# Interface edits in a minibinder against a BsuPI domain protein

The target is an intracellular proteinase inhibitor BsuPI domain-containing protein from an unclassified member of the Pseudonocardiaceae. The site considered here consists mostly of loops and strands, and the binder is a helical miniprotein of 89 residues.

Target sequence, possibly one domain of the protein: MIKLGAGRNQPEYKVGQHPVLRIAITNTGPVACFRDVDAALQEVLVLSGDGQARVWSSNDCWPWGGKDVRLLKPNEEVFNDVTWFGNTSTPGCNEKRVTVGAGAYQVVPKLGPLQGPGQPFAIVP

Starting binder: GERPLTEVEMLEAMESDELQEVFRAFQAYEESGSARSLRRLRRAYRKHRRLVDRWLRSYERVARRGLPHAEARIRQGAERLLEARRIAG

Predicted starting complex, target first:
């Protein structure tokens, strides 16, 4: 039983700042389990505030992985922090990237097919 | 030499066209093992050798401060660049 959470180090950023975003993975079950928490299985996704536009993914420019199998005890939580440069990306990281403008955004955690709730943040001029 | 990169600069460089070329060439060689993919990896590494070496020297300084403070991508990038250099050098 895995629960995903997202975080950001500030609720608000200026255009051009580098947010530090977080994915948190918790074993909410009563039994310890092994889980591959490799970076390629983890994804931090930035969407527009209404969730309608895909802005950036931590896995667009770093899709590669390995193995990071951990024994997660009941209620144990692990974190990964990912720096976002406040710019767009697309899968394959082959398209021009632009600094995003002021607006409402959200950060969404994913682990393989699992997705957790988004956390809002703002970018201001 | 050149001053070491900060951790933020290292992360930026990992997304640069230059290091992305090396990472993609390494992946292709990992997957196939063919002579063609090896030549591609060697070409990519040699083309961007100065940046790779600077990045790896910067990684040595991050490692001295303790890897728990660095993003997982930095450790994984270092592993890939070290292996690419070993194979291509």
């Amino acid at each position: 039983m895995i629960k995903l959470g997202a975080g950001r180090n500030q609720p608000e950023y200026k255009v051009g700042q580098h947010p530090v975003l977080r994915i948190a993975i918790t074993n909410t079950g009563p039994v310890a389990c092994f889980r591959d928490v490799d970076a390629a299985l983890q994804e931090v996704l930035v969407l527009s505030g209404d969730g309608q536009a895909r802005v950036w993914s931590s896995n667009d420019c770093w899709p590669w992985g390995g193995k990071d199998v951990r024994l997660l005890k009941p209620n144990e939580e692990v974190f990964n922090d990912v720096t976002w440069f406040g710019n767009t990306s697309t899968p394959g990281c082959n398209e021009k990237r632009v600094t995003v403008g002021a607006g409402a955004y959200q950060v969404v955690p994913k682990l393989g097919p699992l997705q957790g709730p988004g956390q809002p943040f703002a970018i201001v001029p | 030499g050149e001053r070491p990169l900060t951790e933020v600069e290292m992360l930026e460089a990992m997304e640069s066209d230059e290091l992305q070329e090396v990472f993609r060439a390494f992946q292709a060689y990992e997957e196939s093992g063919s002579a063609r993919s090896l030549r591609r990896l060697r070409r990519a590494y040699r083309k961007h050798r100065r940046l790779v070496d600077r990045w790896l020297r910067s990684y040595e300084r991050v490692a001295r401060r303790g890897l728990p403070h660095a993003e997982a991508r930095i450790r994984q990038g270092a592993e890939r660049l070290l292996e690419a250099r070993r194979i291509a050098g």

Every structure and effect on binding described here is a computed estimate, presumably reasonable but never measured.

At the start, the target's Trp62 meets binder residues Met14, Phe23, Arg73, Gln76 and Arg80, while its Trp64 meets binder Phe23, Gln27 and Arg80. In the binder's first helix, Leu11, Glu12 and Glu15 rest against target Phe85, and Glu15 forms a salt bridge with target Arg97. Hydrogen bonds join binder Gln20 and Arg24 to the backbone of target Cys61 and Gly92, respectively, and binder Glu71 and Arg73 to that of target Thr83.

Each design is made from, and compared with, the best one so far, called the parent.

## E12D, Q20E, E71Q and A72D

With these four edits, predicted affinity falls sharply, and the binder cannot be placed reliably. Glutamate at binder position 20 lacks the amide that can donate a hydrogen bond to the backbone of target Cys61, and Gln71 removes a charge beside target Thr83. Either could matter, as could the new aspartates.

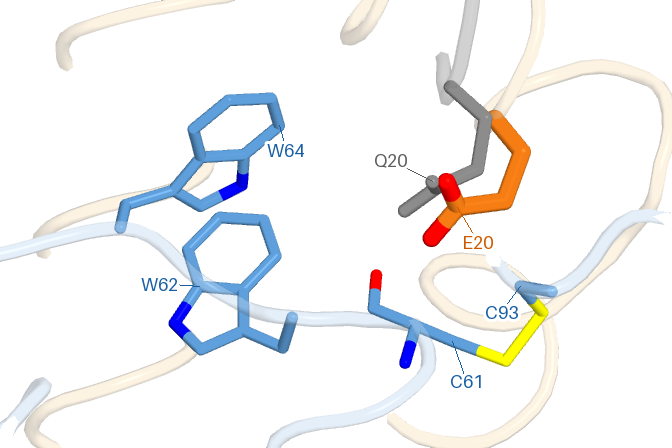
Q20E near target Cys61, Trp62, Trp64 and Cys93, with the old side chain gray, the new one orange and target residues blue. Dashes in these pictures mark polar contacts in a single prediction; the discussion ignores those that don't recur across predictions.

## Q27M and G77F

This design is predicted to bind worse. Binder Met27 still lies against target Trp64 but gives up glutamine's hydrogen bond, while Phe77, in the fourth helix, reaches target Trp62. That gain may be outweighed by losses elsewhere, since binder Glu15 leaves target Cys61 and binder Arg80 leaves Trp64.

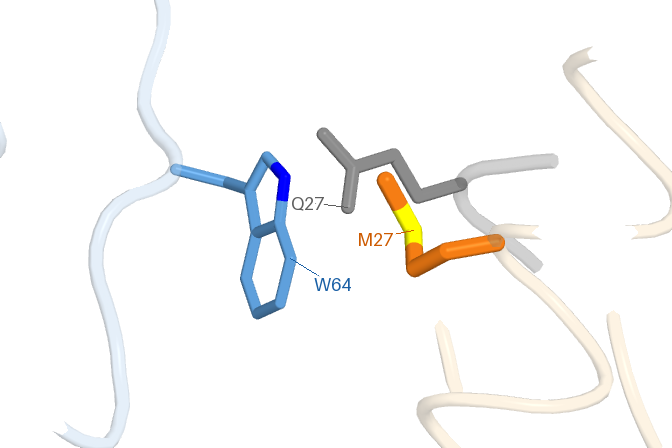
Q27M beside target Trp64.

## A70P and Q76D

The modelled interface improves with A70P and Q76D, and this design becomes the parent. Binder Ala70, in a loop, has no lasting contact, whereas Pro70 sits against target Asp81 and shares a main-chain hydrogen bond with it. Proline restricts the backbone and may hold the loop in a shape suited to the target strand. Binder Leu11 also gains target Thr83.

There are apparent costs: binder Asp76 only grazes target Ala39 and Trp62, losing glutamine's hydrogen bond to the latter, and target Trp64 loses its bond to binder Gln27 and its contact with binder Arg80. Neither edit is tested alone.

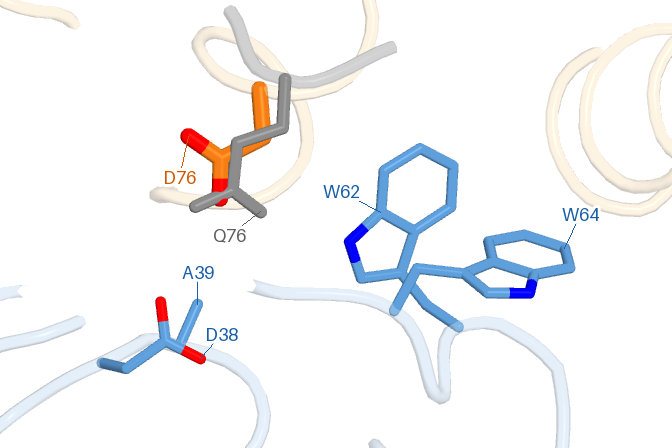
Q76D with target Asp38, Ala39, Trp62 and Trp64.

## L11V and E71N

Computed binding goes down steeply with L11V and E71N. The parent's Glu71 lies along target Asp81, Val82 and Thr83 and bonds to both the backbone and side chain of Thr83; the shorter, neutral Asn71 keeps none of this. Binder Val11 retains target Phe85 but not Thr83, and binder Arg73 shifts its bond from Thr83 to the backbone of target Ser58. Release of this strand is a likely cause.

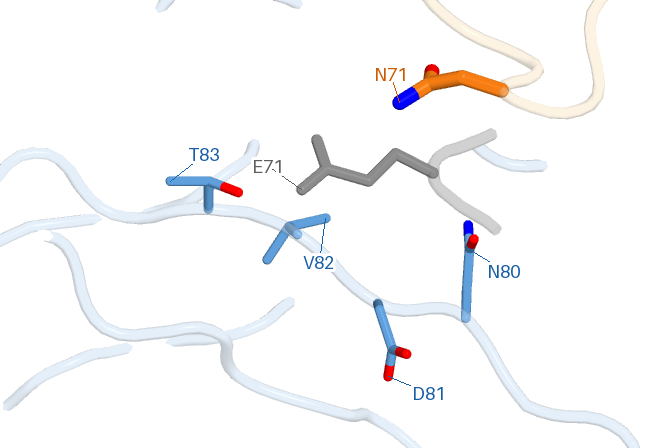
E71N alongside target Asn80, Asp81, Val82 and Thr83.

## E12D and Q20K

Together, E12D and Q20K are expected to hurt badly. Binder Asp12, a carbon shorter than glutamate, scarcely reaches target Phe85, and Lys20 fails to reproduce glutamine's bond to the backbone of target Cys61. Although binder Val8 gains Phe85, binder Glu15 loses it, and binder Arg80 loses target Trp62.

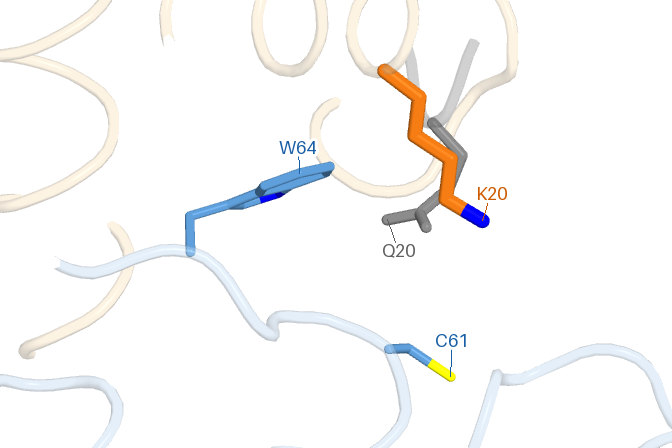
Q20K near target Cys61 and Trp64.

## G77D and R80W

The modelled interface deteriorates severely under this pair, leaving no dependable arrangement. In the parent, Gly77 skims target Trp62 and Arg80 rests on it. A carboxylate and a bulky indole may be hard to fit beside that ring.

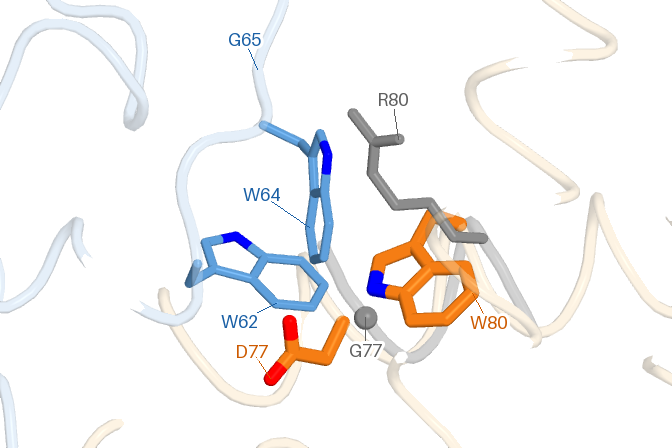
R80W and G77D superimposed on the parent's pose, with target Trp62, Trp64 and Gly65.

## Q20F and F23L

Predicted affinity falls with Q20F and F23L, both in the second helix. Binder Phe20 trades the bond to the target backbone for nonpolar contact with target Cys61, Trp64 and Cys93, and Leu23 still touches both tryptophans. Meanwhile binder Arg80 moves from target Trp62 to Trp64, binder Glu15 loses target Phe85, and binder Asp76 approaches the like charge of target Asp38. The added surface apparently does not repay these changes.

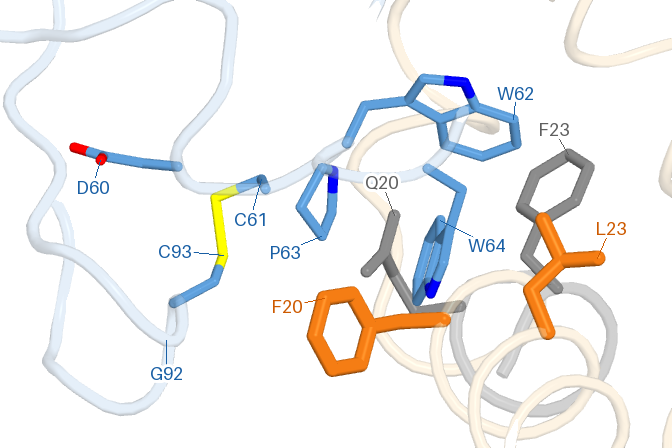
Q20F and F23L with target Cys61, Trp62, Trp64 and Cys93.

## E71N and R73L

Combining E71N with R73L gives a design predicted to bind far worse, with no well-defined placement. Both parent residues hydrogen-bond to target Thr83. Leucine's side chain cannot do so, and asparagine is probably too short.

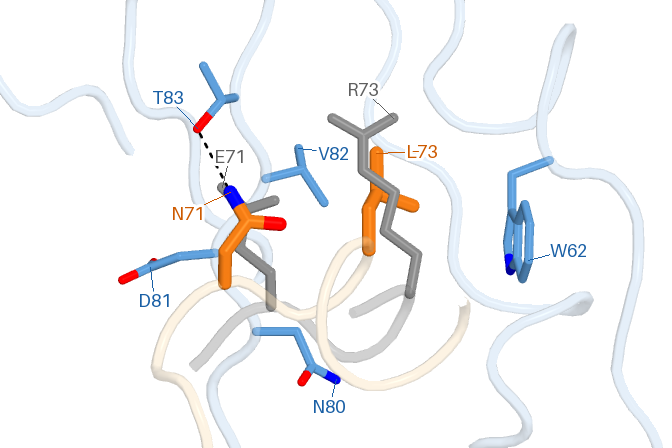
E71N and R73L with target Trp62 and the strand from Asn80 to Thr83.

## M14F, Q20V, E71D and R80Q

Computed binding drops heavily after these four edits, and the complex is too uncertain to inspect. Binder Val20 cannot supply a side-chain bond to target Cys61, Asp71 has less reach toward target Thr83, and Phe14 and Gln80 replace residues that cover target Trp62. Their shares of the loss cannot be separated.

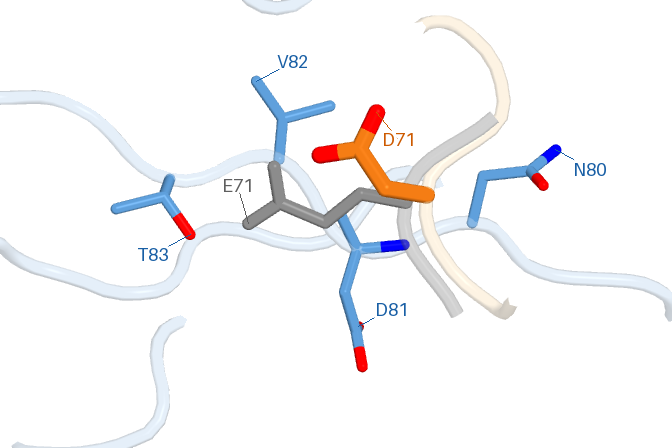
E71D beside target Asn80, Asp81, Val82 and Thr83.

## F23W and R73A

A large fall in predicted affinity follows F23W and R73A. Binder Trp23 meets target Trp62 and Trp64 as phenylalanine does. Ala73 still touches Trp62 but lacks arginine's bond to the backbone of target Thr83. That is the clearest loss, although the larger ring at position 23 may also contribute.

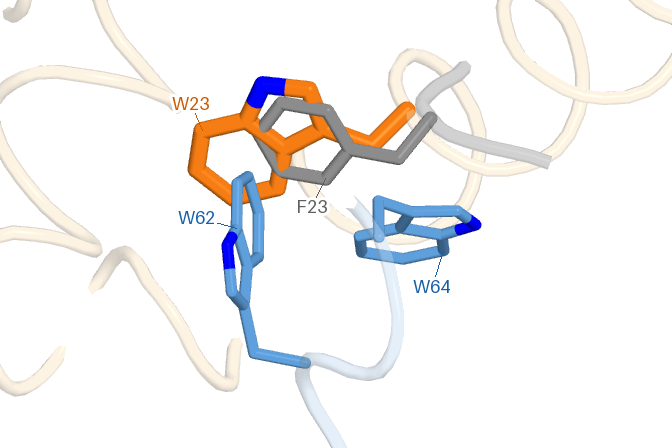
F23W with target Trp62 and Trp64.

## V8L, A72R, I74L and R80Y

This design is predicted to bind better, and all four edits are carried forward. Binder Leu8 settles against target His18 and Phe85, which valine only brushes. Where binder Ala72 offers a backbone hydrogen bond to target Asn80, Arg72 lies on target Ala39 and forms a salt bridge with target Asp68, despite the nearby positive charge of target Arg70.

Binder Tyr80 spans target Trp62 and Trp64, where arginine meets only Trp62. Leu74, like the isoleucine it replaces, makes no persistent contact, and binder Leu11 loses target Thr83. The gain plausibly comes from extending the interface while keeping the bonds to Thr83 and Cys61.

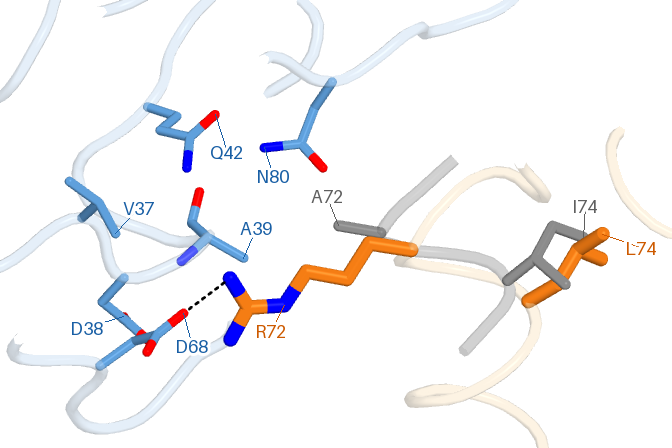
A72R and I74L with target Val37, Ala39, Asp68 and Asn80.

## E15R and Q27L

E15R and Q27L are expected to hurt greatly, and no trustworthy complex emerges. Binder Arg15 puts a positive charge where glutamate pairs with target Arg97, probably turning attraction into repulsion. The effect of binder Leu27 at target Trp64 cannot be read separately.

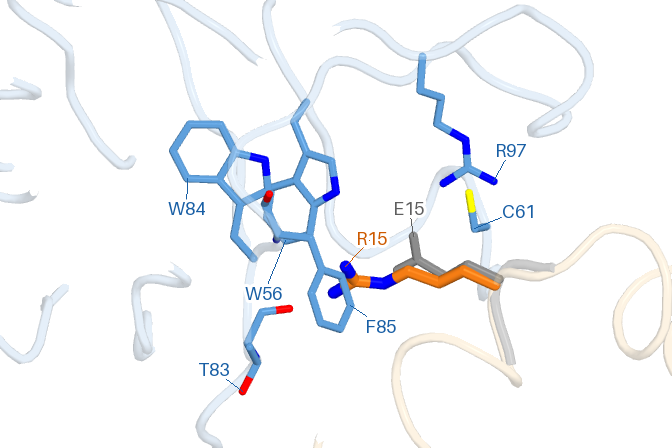
E15R superimposed on the parent's pose, with target Cys61, Phe85 and Arg97.

## Q27Y and R73A

Under Q27Y and R73A, the modelled interface deteriorates markedly. Binder Tyr27 maintains contact with target Trp64, but Ala73 loses both target Trp62 and the bond to target Thr83. Binder Arg24 gains a hydrogen bond to target Asn94, while binder Glu15 leaves target Cys61. Both designs containing R73A fare far worse, which points toward the missing arginine.

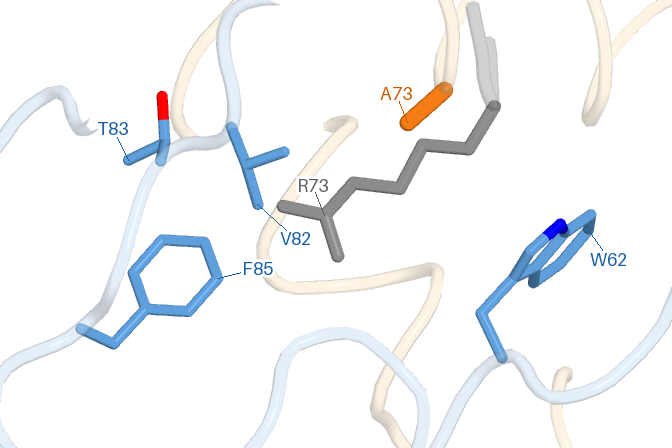
R73A with target Trp62, Val82, Thr83 and Phe85.

## E15F and Q20L

Predicted affinity plunges with this pair, and the binder's position becomes uncertain. The new hydrophobic side chains can form neither the salt bridge to target Arg97 nor the bond to the backbone of target Cys61. This part of the site seems to need polar partners despite its aromatic surroundings.

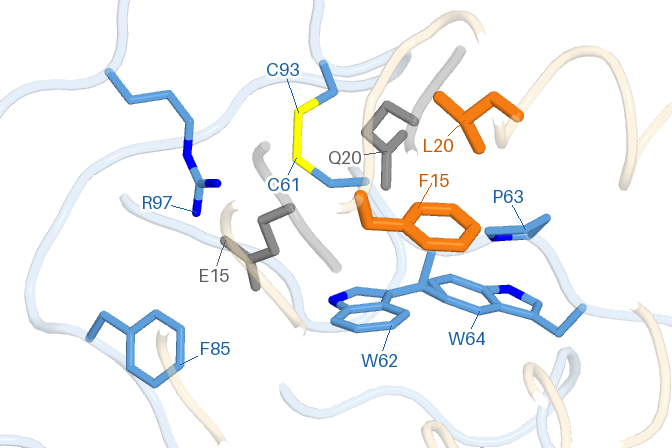
E15F and Q20L with target Cys61, Trp62, Phe85 and Arg97.

## E71K and R73E

Reversing both charges sends computed binding far down, with no credible docking. The parent's Glu71 side chain accepts hydrogen bonds at target Thr83, and its Arg73 donates. Although the pair's net charge is unchanged, donor and acceptor are exchanged, which probably mismatches the target strand.

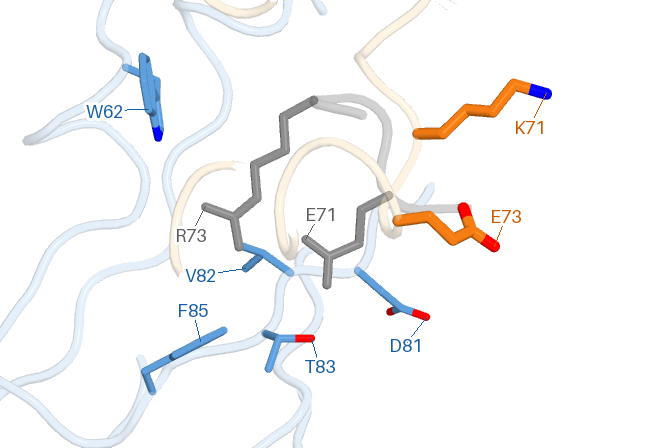
E71K and R73E with target Trp62, Asp81, Val82 and Thr83.

## F23L and Q27V

The design with F23L and Q27V is predicted to bind much worse. Binder Leu23 keeps target Trp64 but loses Trp62, and Val27 disengages from the target. Contacts around the tryptophans rearrange: binder Leu11, Met14 and Glu15 find new ones, while binder Arg24 loses Trp64 and binder Tyr80 loses Trp62. Smaller side chains apparently fail to hold these rings in the same register.

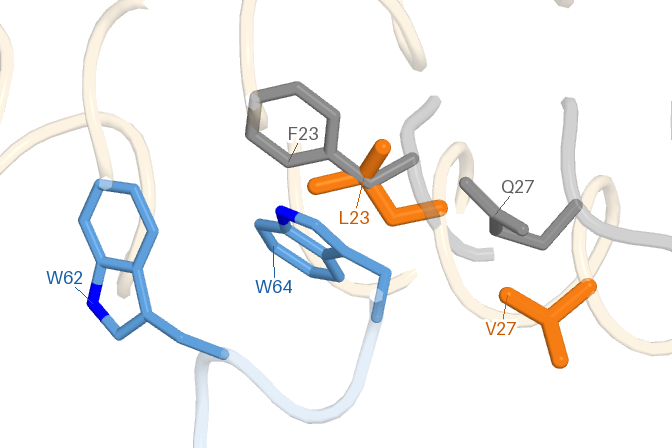
F23L and Q27V with target Trp62 and Trp64.

## L8V and Q27E

Computed binding goes down with L8V and Q27E. Restored to valine, binder position 8 again only brushes target His18 and Phe85, while Glu27 stays on target Trp64. New contacts from binder Gln20, Arg24 and Asp76 to target Cys93, Gly92 and Trp62, respectively, do not compensate. Leucine's reach may matter, but so may the added charge.

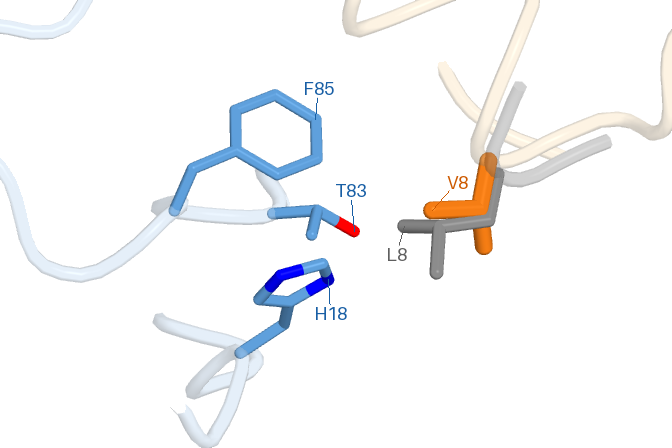
L8V near target His18, Thr83 and Phe85.

## L8E, Q27E, H69Y and Y80R

These four edits are expected to hurt. Binder Glu8 hydrogen-bonds to target His18 but gives up target Phe85, and Glu27 adds a bond to target Trp64. Binder position 69 remains without stable contact, and binder Arg80 covers both tryptophans as tyrosine does. The contacts explain this only partly; the new bonds may not repay the cost of drawing carboxylates out of water.

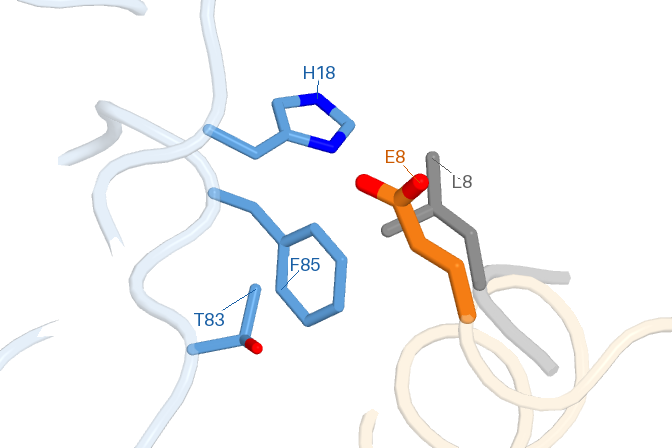
L8E near target His18, Thr83 and Phe85.

## R24K and Q27F

Predicted affinity rises with R24K and Q27F, and both are kept. Binder Lys24 preserves arginine's contact with target Trp64 and its bond to the backbone of target Gly92, and adds a hydrogen bond to target Asn94. Phe27 presents an aromatic ring to Trp64, plausibly a better partner for the indole than an amide. Binder Gln20 gains target Cys93, although binder Tyr80 loses Trp64. Either edit, or both, could account for the rise.

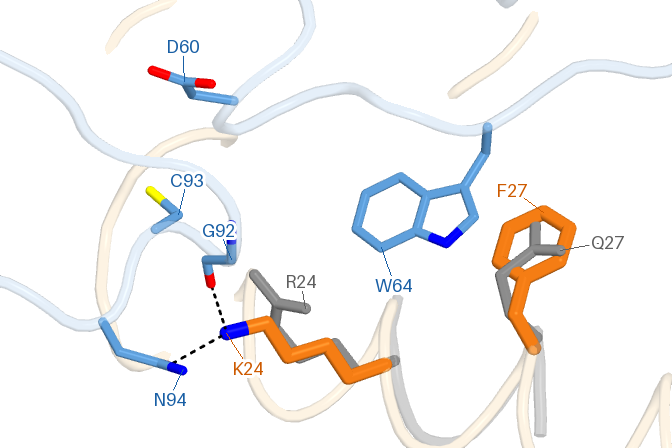
R24K and Q27F with target Trp64, Gly92, Cys93 and Asn94.

## The resulting binder and the target's preferences

This last design is the best overall and is predicted to bind far better than the start, with a confidently modelled interface. It carries V8L, R24K, Q27F, A70P, A72R, I74L, Q76D and R80Y.

Final binder: GERPLTELEMLEAMESDELQEVFKAFFAYEESGSARSLRRLRRAYRKHRRLVDRWLRSYERVARRGLPHPERRLRDGAEYLLEARRIAG

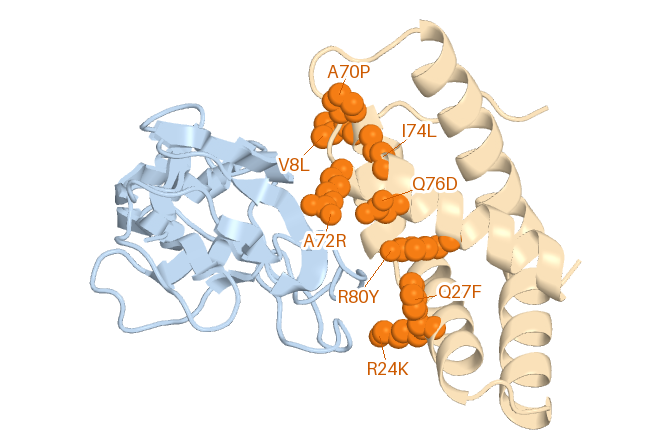
The whole final complex, with the target pale blue, the binder pale orange and side chains that differ from the start as orange spheres.

The predictions favor a binder that surrounds the target's aromatic residues while holding specific polar contacts. Because edits always come in groups, each positional preference is an inference. The polar core consists of binder Glu71 and Arg73 at target Thr83, binder Glu15 at target Arg97, and binder Gln20 at the backbone of target Cys61. Every design that changes one of these is predicted to bind worse.

Around target Trp62 and Trp64, the favored binder side chains are large and mostly aromatic: Met14, Phe23, Phe27 and Tyr80. Binder Leu8 and Leu11 suit target Phe85. Long basic residues extend the interface, with binder Lys24 reaching target Gly92 and Asn94 and binder Arg72 reaching target Asp68, and proline appears to suit the binder loop at position 70.

The predictions disfavor shortening, neutralizing or reversing the polar core, or exchanging it for hydrophobic bulk. They also weigh against leucine or tryptophan at binder position 23, and against valine or glutamate at positions 8 and 27.